# Reading a minibinder interface, change by change

The target is the Tat pathway signal sequence protein from leotiomyceta.

Target sequence: MTQRSAPTLGSFDRGWATDFITVRSEIKAEQITFNGSPAFDENKTMFVPNPDPVRYVGPPSPEIDKNWEKLTWGRYFLITEEEARASWGEEIEEYWDEQRGGYVTGLDVFHTLHCLDNMRKALHPEYYGDGKANKNHDMHQDHCIEHMRQFIMCSGDMTPIPTKYYPALGRNYVDSDRPHTCRNFEQLRQWMVDRYEGPTAVQPSTRSASK

Starting minibinder: MKRKRLTPEERFELAKEILKKSYKAKQLKKKGELSDDPVEFIYYISFDDDLEFFLKMYGEEEVQRAFDEADAE

Predicted complex (target, then binder):
Amino acid sequence: MTQRSAPTLGSFDRGWATDFITVRSEIKAEQITFNGSPAFDENKTMFVPNPDPVRYVGPPSPEIDKNWEKLTWGRYFLITEEEARASWGEEIEEYWDEQRGGYVTGLDVFHTLHCLDNMRKALHPEYYGDGKANKNHDMHQDHCIEHMRQFIMCSGDMTPIPTKYYPALGRNYVDSDRPHTCRNFEQLRQWMVDRYEGPTAVQPSTRSASK
Amino acid sequence: MKRKRLTPEERFELAKEILKKSYKAKQLKKKGELSDDPVEFIYYISFDDDLEFFLKMYGEEEVQRAFDEADAE
Repeated sequence: MTQRSAPTLGSFDRGWATDFITVRSEIKAEQITFNGSPAFDENKTMFVPNPDPVRYVGPPSPEIDKNWEKLTWGRYFLITEEEARASWGEEIEEYWDEQRGGYVTGLDVFHTLHCLDNMRKALHPEYYGDGKANKNHDMHQDHCIEHMRQFIMCSGDMTPIPTKYYPALGRNYVDSDRPHTCRNFEQLRQWMVDRYEGPTAVQPSTRSASK
Repeated sequence: MKRKRLTPEERFELAKEILKKSYKAKQLKKKGELSDDPVEFIYYISFDDDLEFFLKMYGEEEVQRAFDEADAE
């Protein structure tokens, strides 16, 4: 690139115009090879040759719940008034969170992961459910699905995923363990934790605006 | 329209009342007794967030007091 133009919408590797202003300088692109795609051996056994070293899926357990909790820990954190105005515009009074003593945000990737965790739990009502129908619960689940759908469409990842021939099957099957171009999620997660409870945390307001 | 900001003491009482409500809703859900009231549902799904924030700000002893008060009511 020998010529720079003023960004109106931003970029994947420098931050979009809608990314939280304070985190944009931390965004980097990196290649991540996905894991978890099934394969088939000569005995026709389906197995996962490259499992995630952290257990996020499978039969429900406290271990899996803890792993998901860590993934989204601190997802609602205080921001400054300046950050709120930069993010949401001039009319921010309705976003004042009196319970938390300030303006509170949740960055969307963590909100969407929380939604995905909710859907994972919905697949296991024998472990997480109370067996009772509830239309408010259904509406909340519909919201989660709608949010995840839009998040995925907005991402628009065009990485080509092949089908691989497996002699045991006599046909091809999807192999999604491919390199993808991703943002530096673990560093961004740690940035969020630091904004929640670490050195960069914004403190609740100690001043009263009585009058 | 601007809302009155609370003092730190007033905010503690508000946060405590909210935590108590979300705790009660969580208990009702565990018993299969959560109603069809959308307000009660919102308190139920907010419990983890309300607890997380309250614990961070006010510590374990105040969390336990809030739970004890809610159980007594």

All structures and outcomes here are model predictions, and none has been tested by experiment.

## The binder's N-terminal loop

R5->D with D50->H may render the binder less potent at binding the target than the starting design. Binder R5 forms a salt bridge with target E93. Aspartate keeps the packing against target W96 and finds hydrogen bonds to target S205 and R207, but it cannot pair with another acid. In binder helix 2, H50 preserves the hydrogen bond to target Q99, so the loss of the arginine is the likelier cause. The starting design remains the current lead.

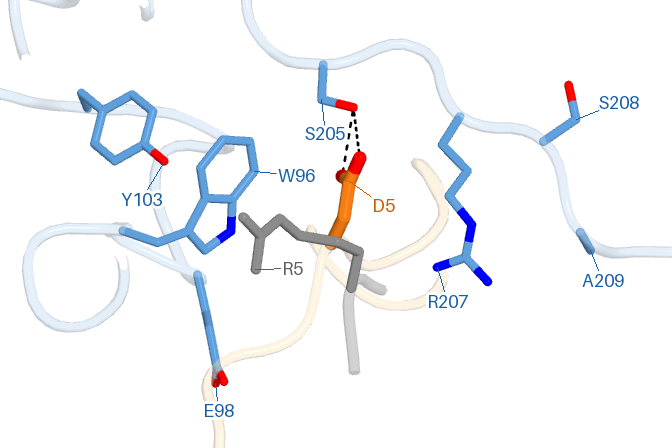
R5->D near target W96, S205 and R207, with the old side chain gray, the new one orange and target residues blue. Dashes in these pictures mark polar contacts in a single prediction; the description keeps to bonds found in a majority of the models.

The mutant carrying L6->D and A15->E is predicted to bind far less tightly than the current lead. Binder L6 rests against target E98 and hydrogen-bonds to it through the backbone, while binder A15 only grazes target Q99. The mutant cannot be placed reliably, so its contacts are unknown, but added negative charge near E98 could be repulsive.

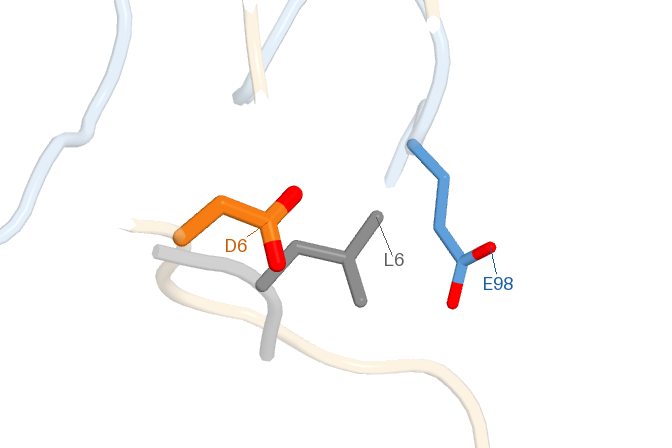
L6->D beside target E98.

Calculations indicate that R5->K, P8->F, D36->N and K56->L together strongly disfavor complex formation. In the current lead, binder R5 pairs with target E93, P8 brushes target T206, the D36 backbone bonds to target N136, and K56 bonds to the backbone of target Y196. Lysine preserves the charge at position 5, whereas leucine at 56 cannot make a side-chain hydrogen bond. No dependable structure emerges to show which change matters.

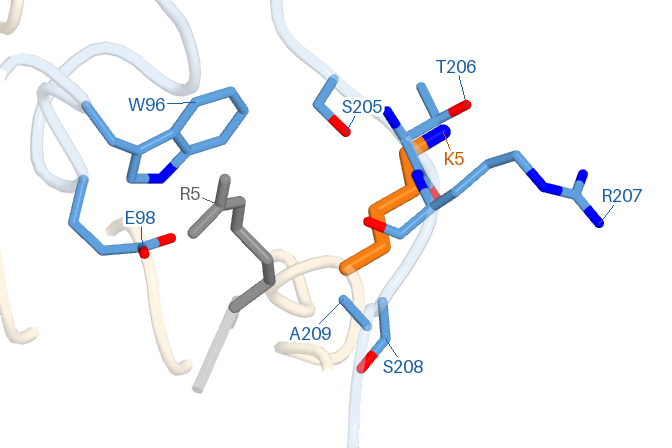
R5->K, overlaid on the current lead's pose, near target W96, E98 and R207.

## Helix 2 and its surroundings

F53->W with E60->K may make the binder more potent than the current lead, by prediction. In helix 2, binder F53 lies against target R100. The larger tryptophan ring keeps that contact and also reaches target L78 and Y196. Position 60, in binder helix 3, has no lasting target contact before or after. Broader packing is thus the probable explanation, although neither change is tested alone. Both carry forward into the current lead.

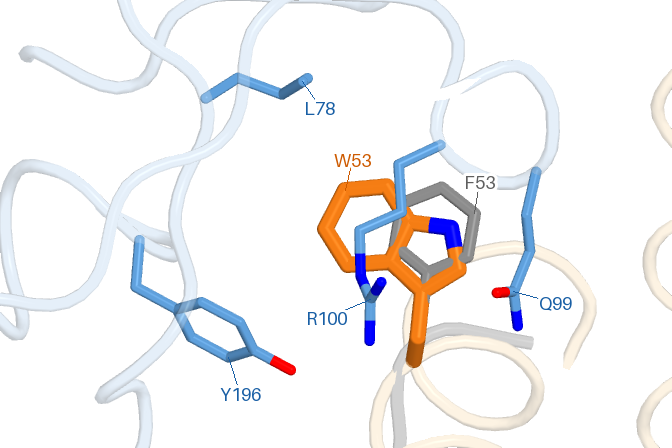
F53->W among target L78, R100 and Y196.

With P38->L and Y58->M, the modelled complex holds together much less tightly than with the current lead. Both positions lie in binder helix 2, where P38 skims target N136 and Y58 makes no consistent contact. The mutant has no trustworthy placement, and the old contacts do not explain the loss. These residues may support the binder's own shape.

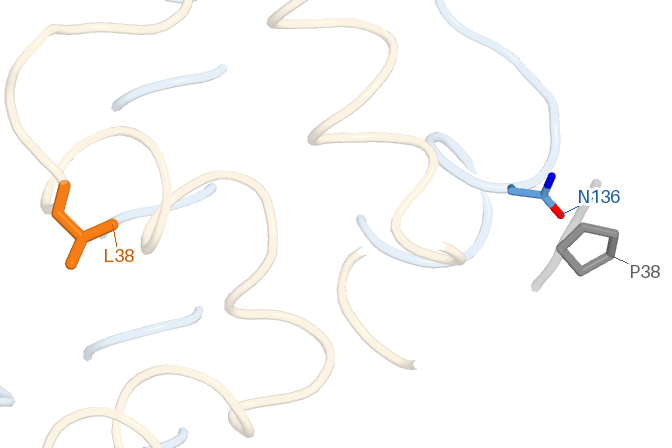
P38->L, superimposed on the current lead's pose, beside target N136.

Calculations suggest that L14->Y, I18->V, I45->Y and D49->E jointly disfavor binding. In binder helix 1, Y14 adds target Q99 to the existing contact with target E98, and V18 still meets Q99. In helix 2, Y45 keeps the packing against target H140 and gains hydrogen bonds to target H114 and H140, while E49 retains the salt bridge to target R75. Elsewhere, binder R5 gains a hydrogen bond to target Y103, but binder R3 loses a salt bridge to target E93. The contacts at the changed sites do not explain the result: extra hydrogen bonds need not improve a design.

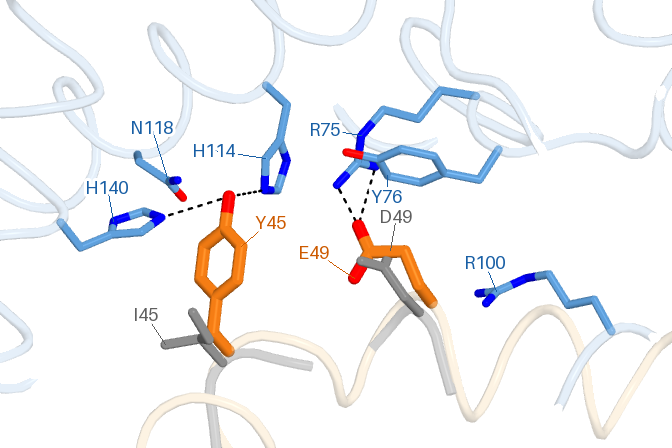
D49->E and I45->Y near target R75, Y76, H114 and H140.

R11->W, P38->A, K56->L and Y58->Q are expected to leave the binder far less potent than the current lead. Binder R11, in helix 1, lies against target Q99 and G101, and binder K56 against target Y196 and E197. Both long, charged side chains become hydrophobic, which may suit these polar surroundings poorly. Positions 38 and 58 change again too, and without a reliable complex the causes stay entangled.

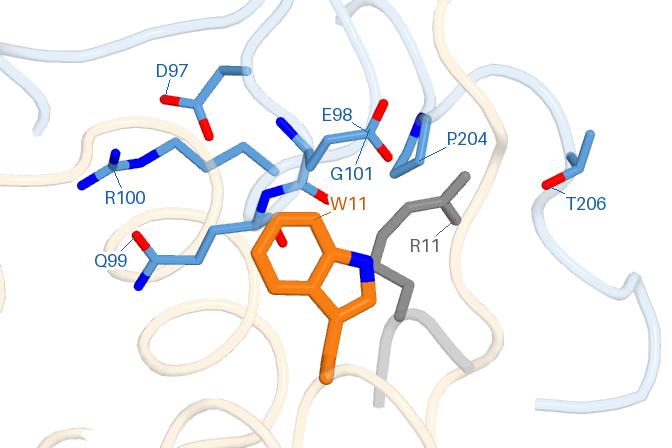
R11->W, laid onto the current lead's pose, near target E98, Q99 and G101.

## Helix 1 and the flanking loops

The mutant with K4->E, K26->E, K29->Y and R65->K is predicted to bind more tightly than the current lead. In helix 1, binder K29 touches target D130. Tyrosine instead lies against target G131 and hydrogen-bonds to its backbone. Glycine leaves the backbone accessible, which plausibly suits a flat ring bearing a hydroxyl. Binder E4 only brushes the target, and positions 26 and 65 make no stable contact, so Y29 is the likeliest contributor, though it is not isolated. All four changes enter the current lead.

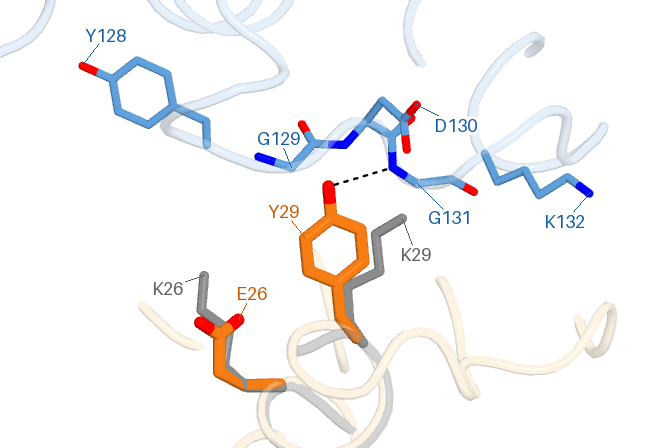
K29->Y and K26->E by the target stretch from Y128 to K132.

In the calculations, R3->L, R5->M, R11->Q and S35->E strongly disfavor complex formation. In the current lead, binder R3 and R5 form salt bridges with target E93, and binder R11 with target E98. Afterwards L3 disengages, M5 rests on target T206, and Q11 bonds to the backbone of target Q99. Binder E35 keeps the backbone bond to target N134, but the binder shifts, and its L6 and D36 lose their backbone bonds to the target. Removing arginines from an acidic surface probably drives the loss.

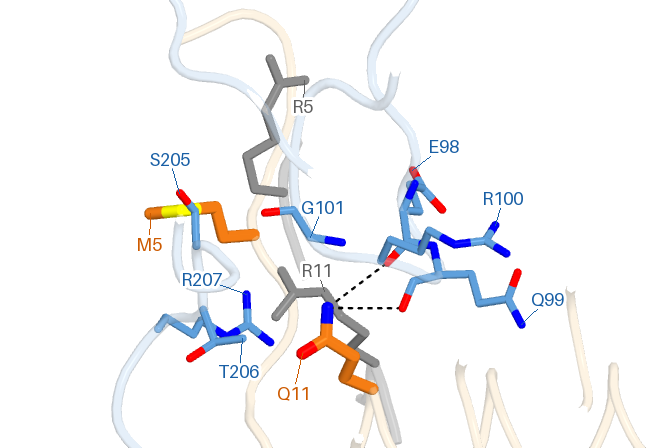
R11->Q and R5->M near target E98, Q99 and T206.

R5->N with Y29->F may lower the binder's predicted potency relative to the current lead. Binder N5 bonds to target S205 but gives up the salt bridge to target E93, and binder R3 loses its own bridge as well. Binder F29 spreads over target G129, D130 and G131, yet lacks the hydroxyl that bonded to the backbone. Either loss could matter.

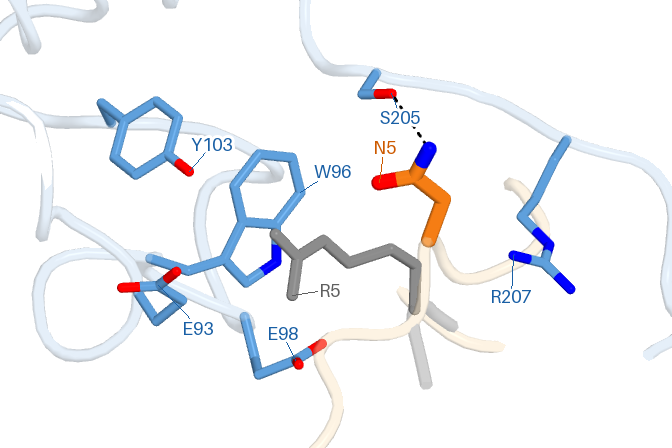
R5->N near target E93, W96, S205 and R207.

## Across the loops and helices

The complex formed with R3->Q, Y29->F, D37->H and E52->V is computed to be less tight than that of the current lead. Binder Q3 lets go of target E93 and W96, and F29 again lacks the hydrogen bond to target G131. In helix 2, binder E52 bonds to target Y196 and the backbone of target G74, whereas valine retains only the packing against target W73. Binder position 37 stays marginal. Lost polar contacts at several sites are a reasonable explanation.

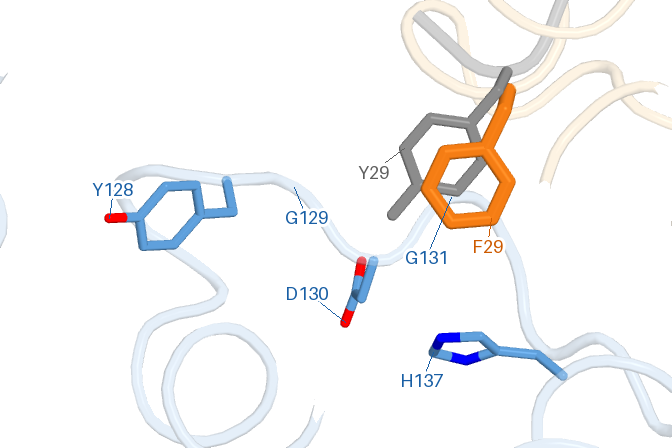
Y29->F beside target G129, D130 and G131.

Calculations indicate that L6->W, T7->W, Y29->H and E52->I weigh heavily against complex formation. Bulky rings replace binder L6 and T7, which sit against target E98 and A209, and may crowd the loop. Histidine may not reach target G131 as tyrosine does, and isoleucine cannot reproduce the hydrogen bonds of binder E52. These remain inferences, since the mutant finds no convincing position on the target.

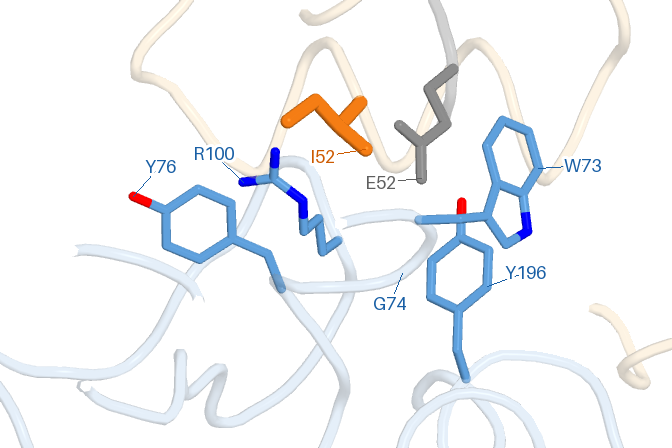
E52->I, overlaid on the current lead's pose, near target W73, G74 and Y196.

R5->Y, L14->R, P38->T and K56->L are predicted to render the binder much less potent than the current lead. They remove the charge with which binder R5 pairs with target E93, and the amine with which binder K56 bonds to target Y196. Binder L14 touches target E98, so arginine there might seem attractive, but it does not rescue this combination. The mutant's placement is too uncertain to read new contacts.

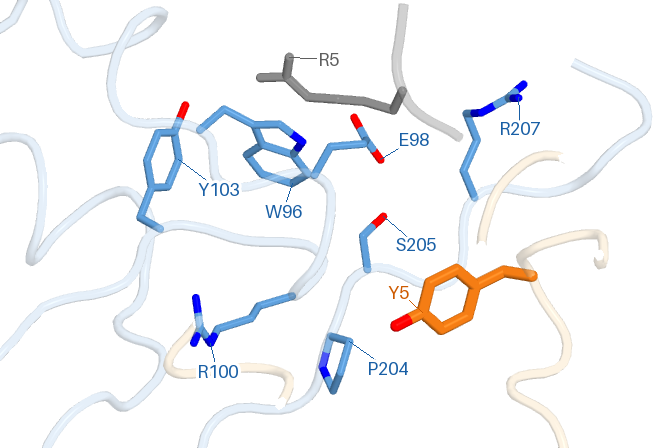
R5->Y, superimposed on the current lead's pose, near target W96, Y103 and R207.

The mutant combining R11->Y, D36->A, D37->E and D49->E is expected to bind far less tightly than the current lead. Tyrosine cannot replace the salt bridge from binder R11 to target E98. Binder D36 meets target N136 through its backbone, D37 hardly reaches that residue, and E49 keeps the charge that pairs with target R75. Position 11 is therefore the main suspect, though no reliable structure confirms it.

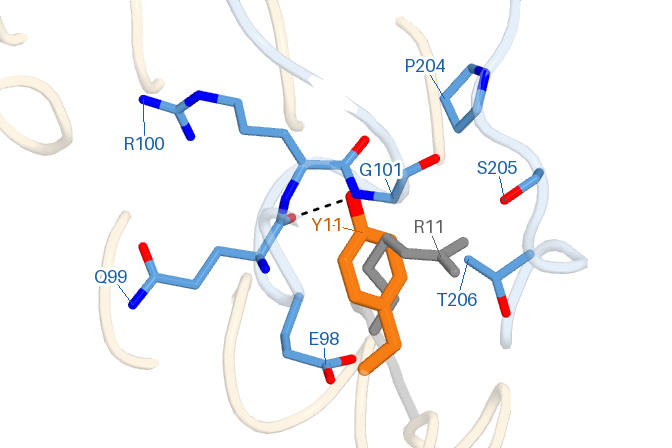
R11->Y near target E98, Q99, G101 and S205.

By calculation, M1->Y, T7->Q, P8->Y and R11->T greatly disfavor complex formation. Binder Y1 stays peripheral, while Q7 and Y8 make only glancing contacts where the old residues packed against target A209 and T206. The short T11 bonds to target T206 but loses the arginine's network around target E98. Binder R3 switches its salt bridge from target E93 to E98, and binder L6 loses its backbone bond there. Again, the loss of R11 plausibly contributes.

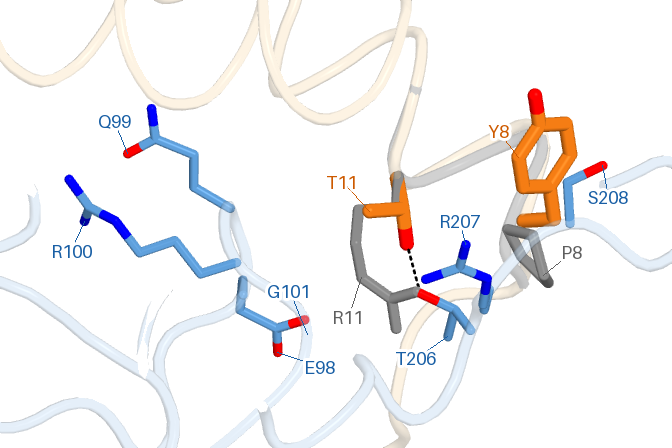
R11->T and P8->Y near target E98, T206 and R207.

## The whole interface

The best design carries K4->E, K26->E, K29->Y, F53->W, E60->K and R65->K. It is predicted to bind far better than the starting design, and its interface is modelled with confidence.

Its sequence: MKRERLTPEERFELAKEILKKSYKAEQLYKKGELSDDPVEFIYYISFDDDLEWFLKMYGKEEVQKAFDEADAE

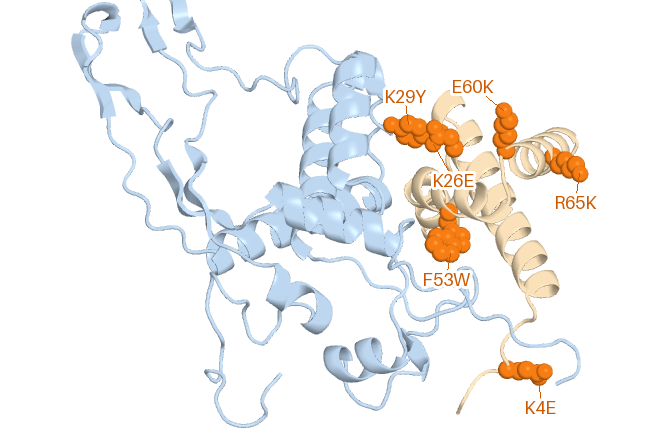
The final complex, with the target pale blue, the binder pale orange and side chains that differ from the start as orange spheres.

The predictions favor arginines at binder positions 3, 5 and 11, facing target E93 and E98, with the aliphatic L6, L14 and I18 packed around target E98 and Q99. At binder position 29 they favor tyrosine, whose ring and hydroxyl can both engage target G131.

Along binder helix 2, the favored design places hydrophobic F41 and I45 by target H140, and a large aromatic at 53 against target L78, R100 and Y196. Polar binder residues complete this face: D49 pairs with target R75, D50 bonds to target Q99, and E52 and K56 both bond to target Y196.

The predictions argue against removing those arginines, placing an acid or a bulky ring at binder position 6, making 52 or 56 hydrophobic, or replacing P38 and Y58, despite their minimal contact. Every mutant combines changes, so each preference at a single position remains an inference.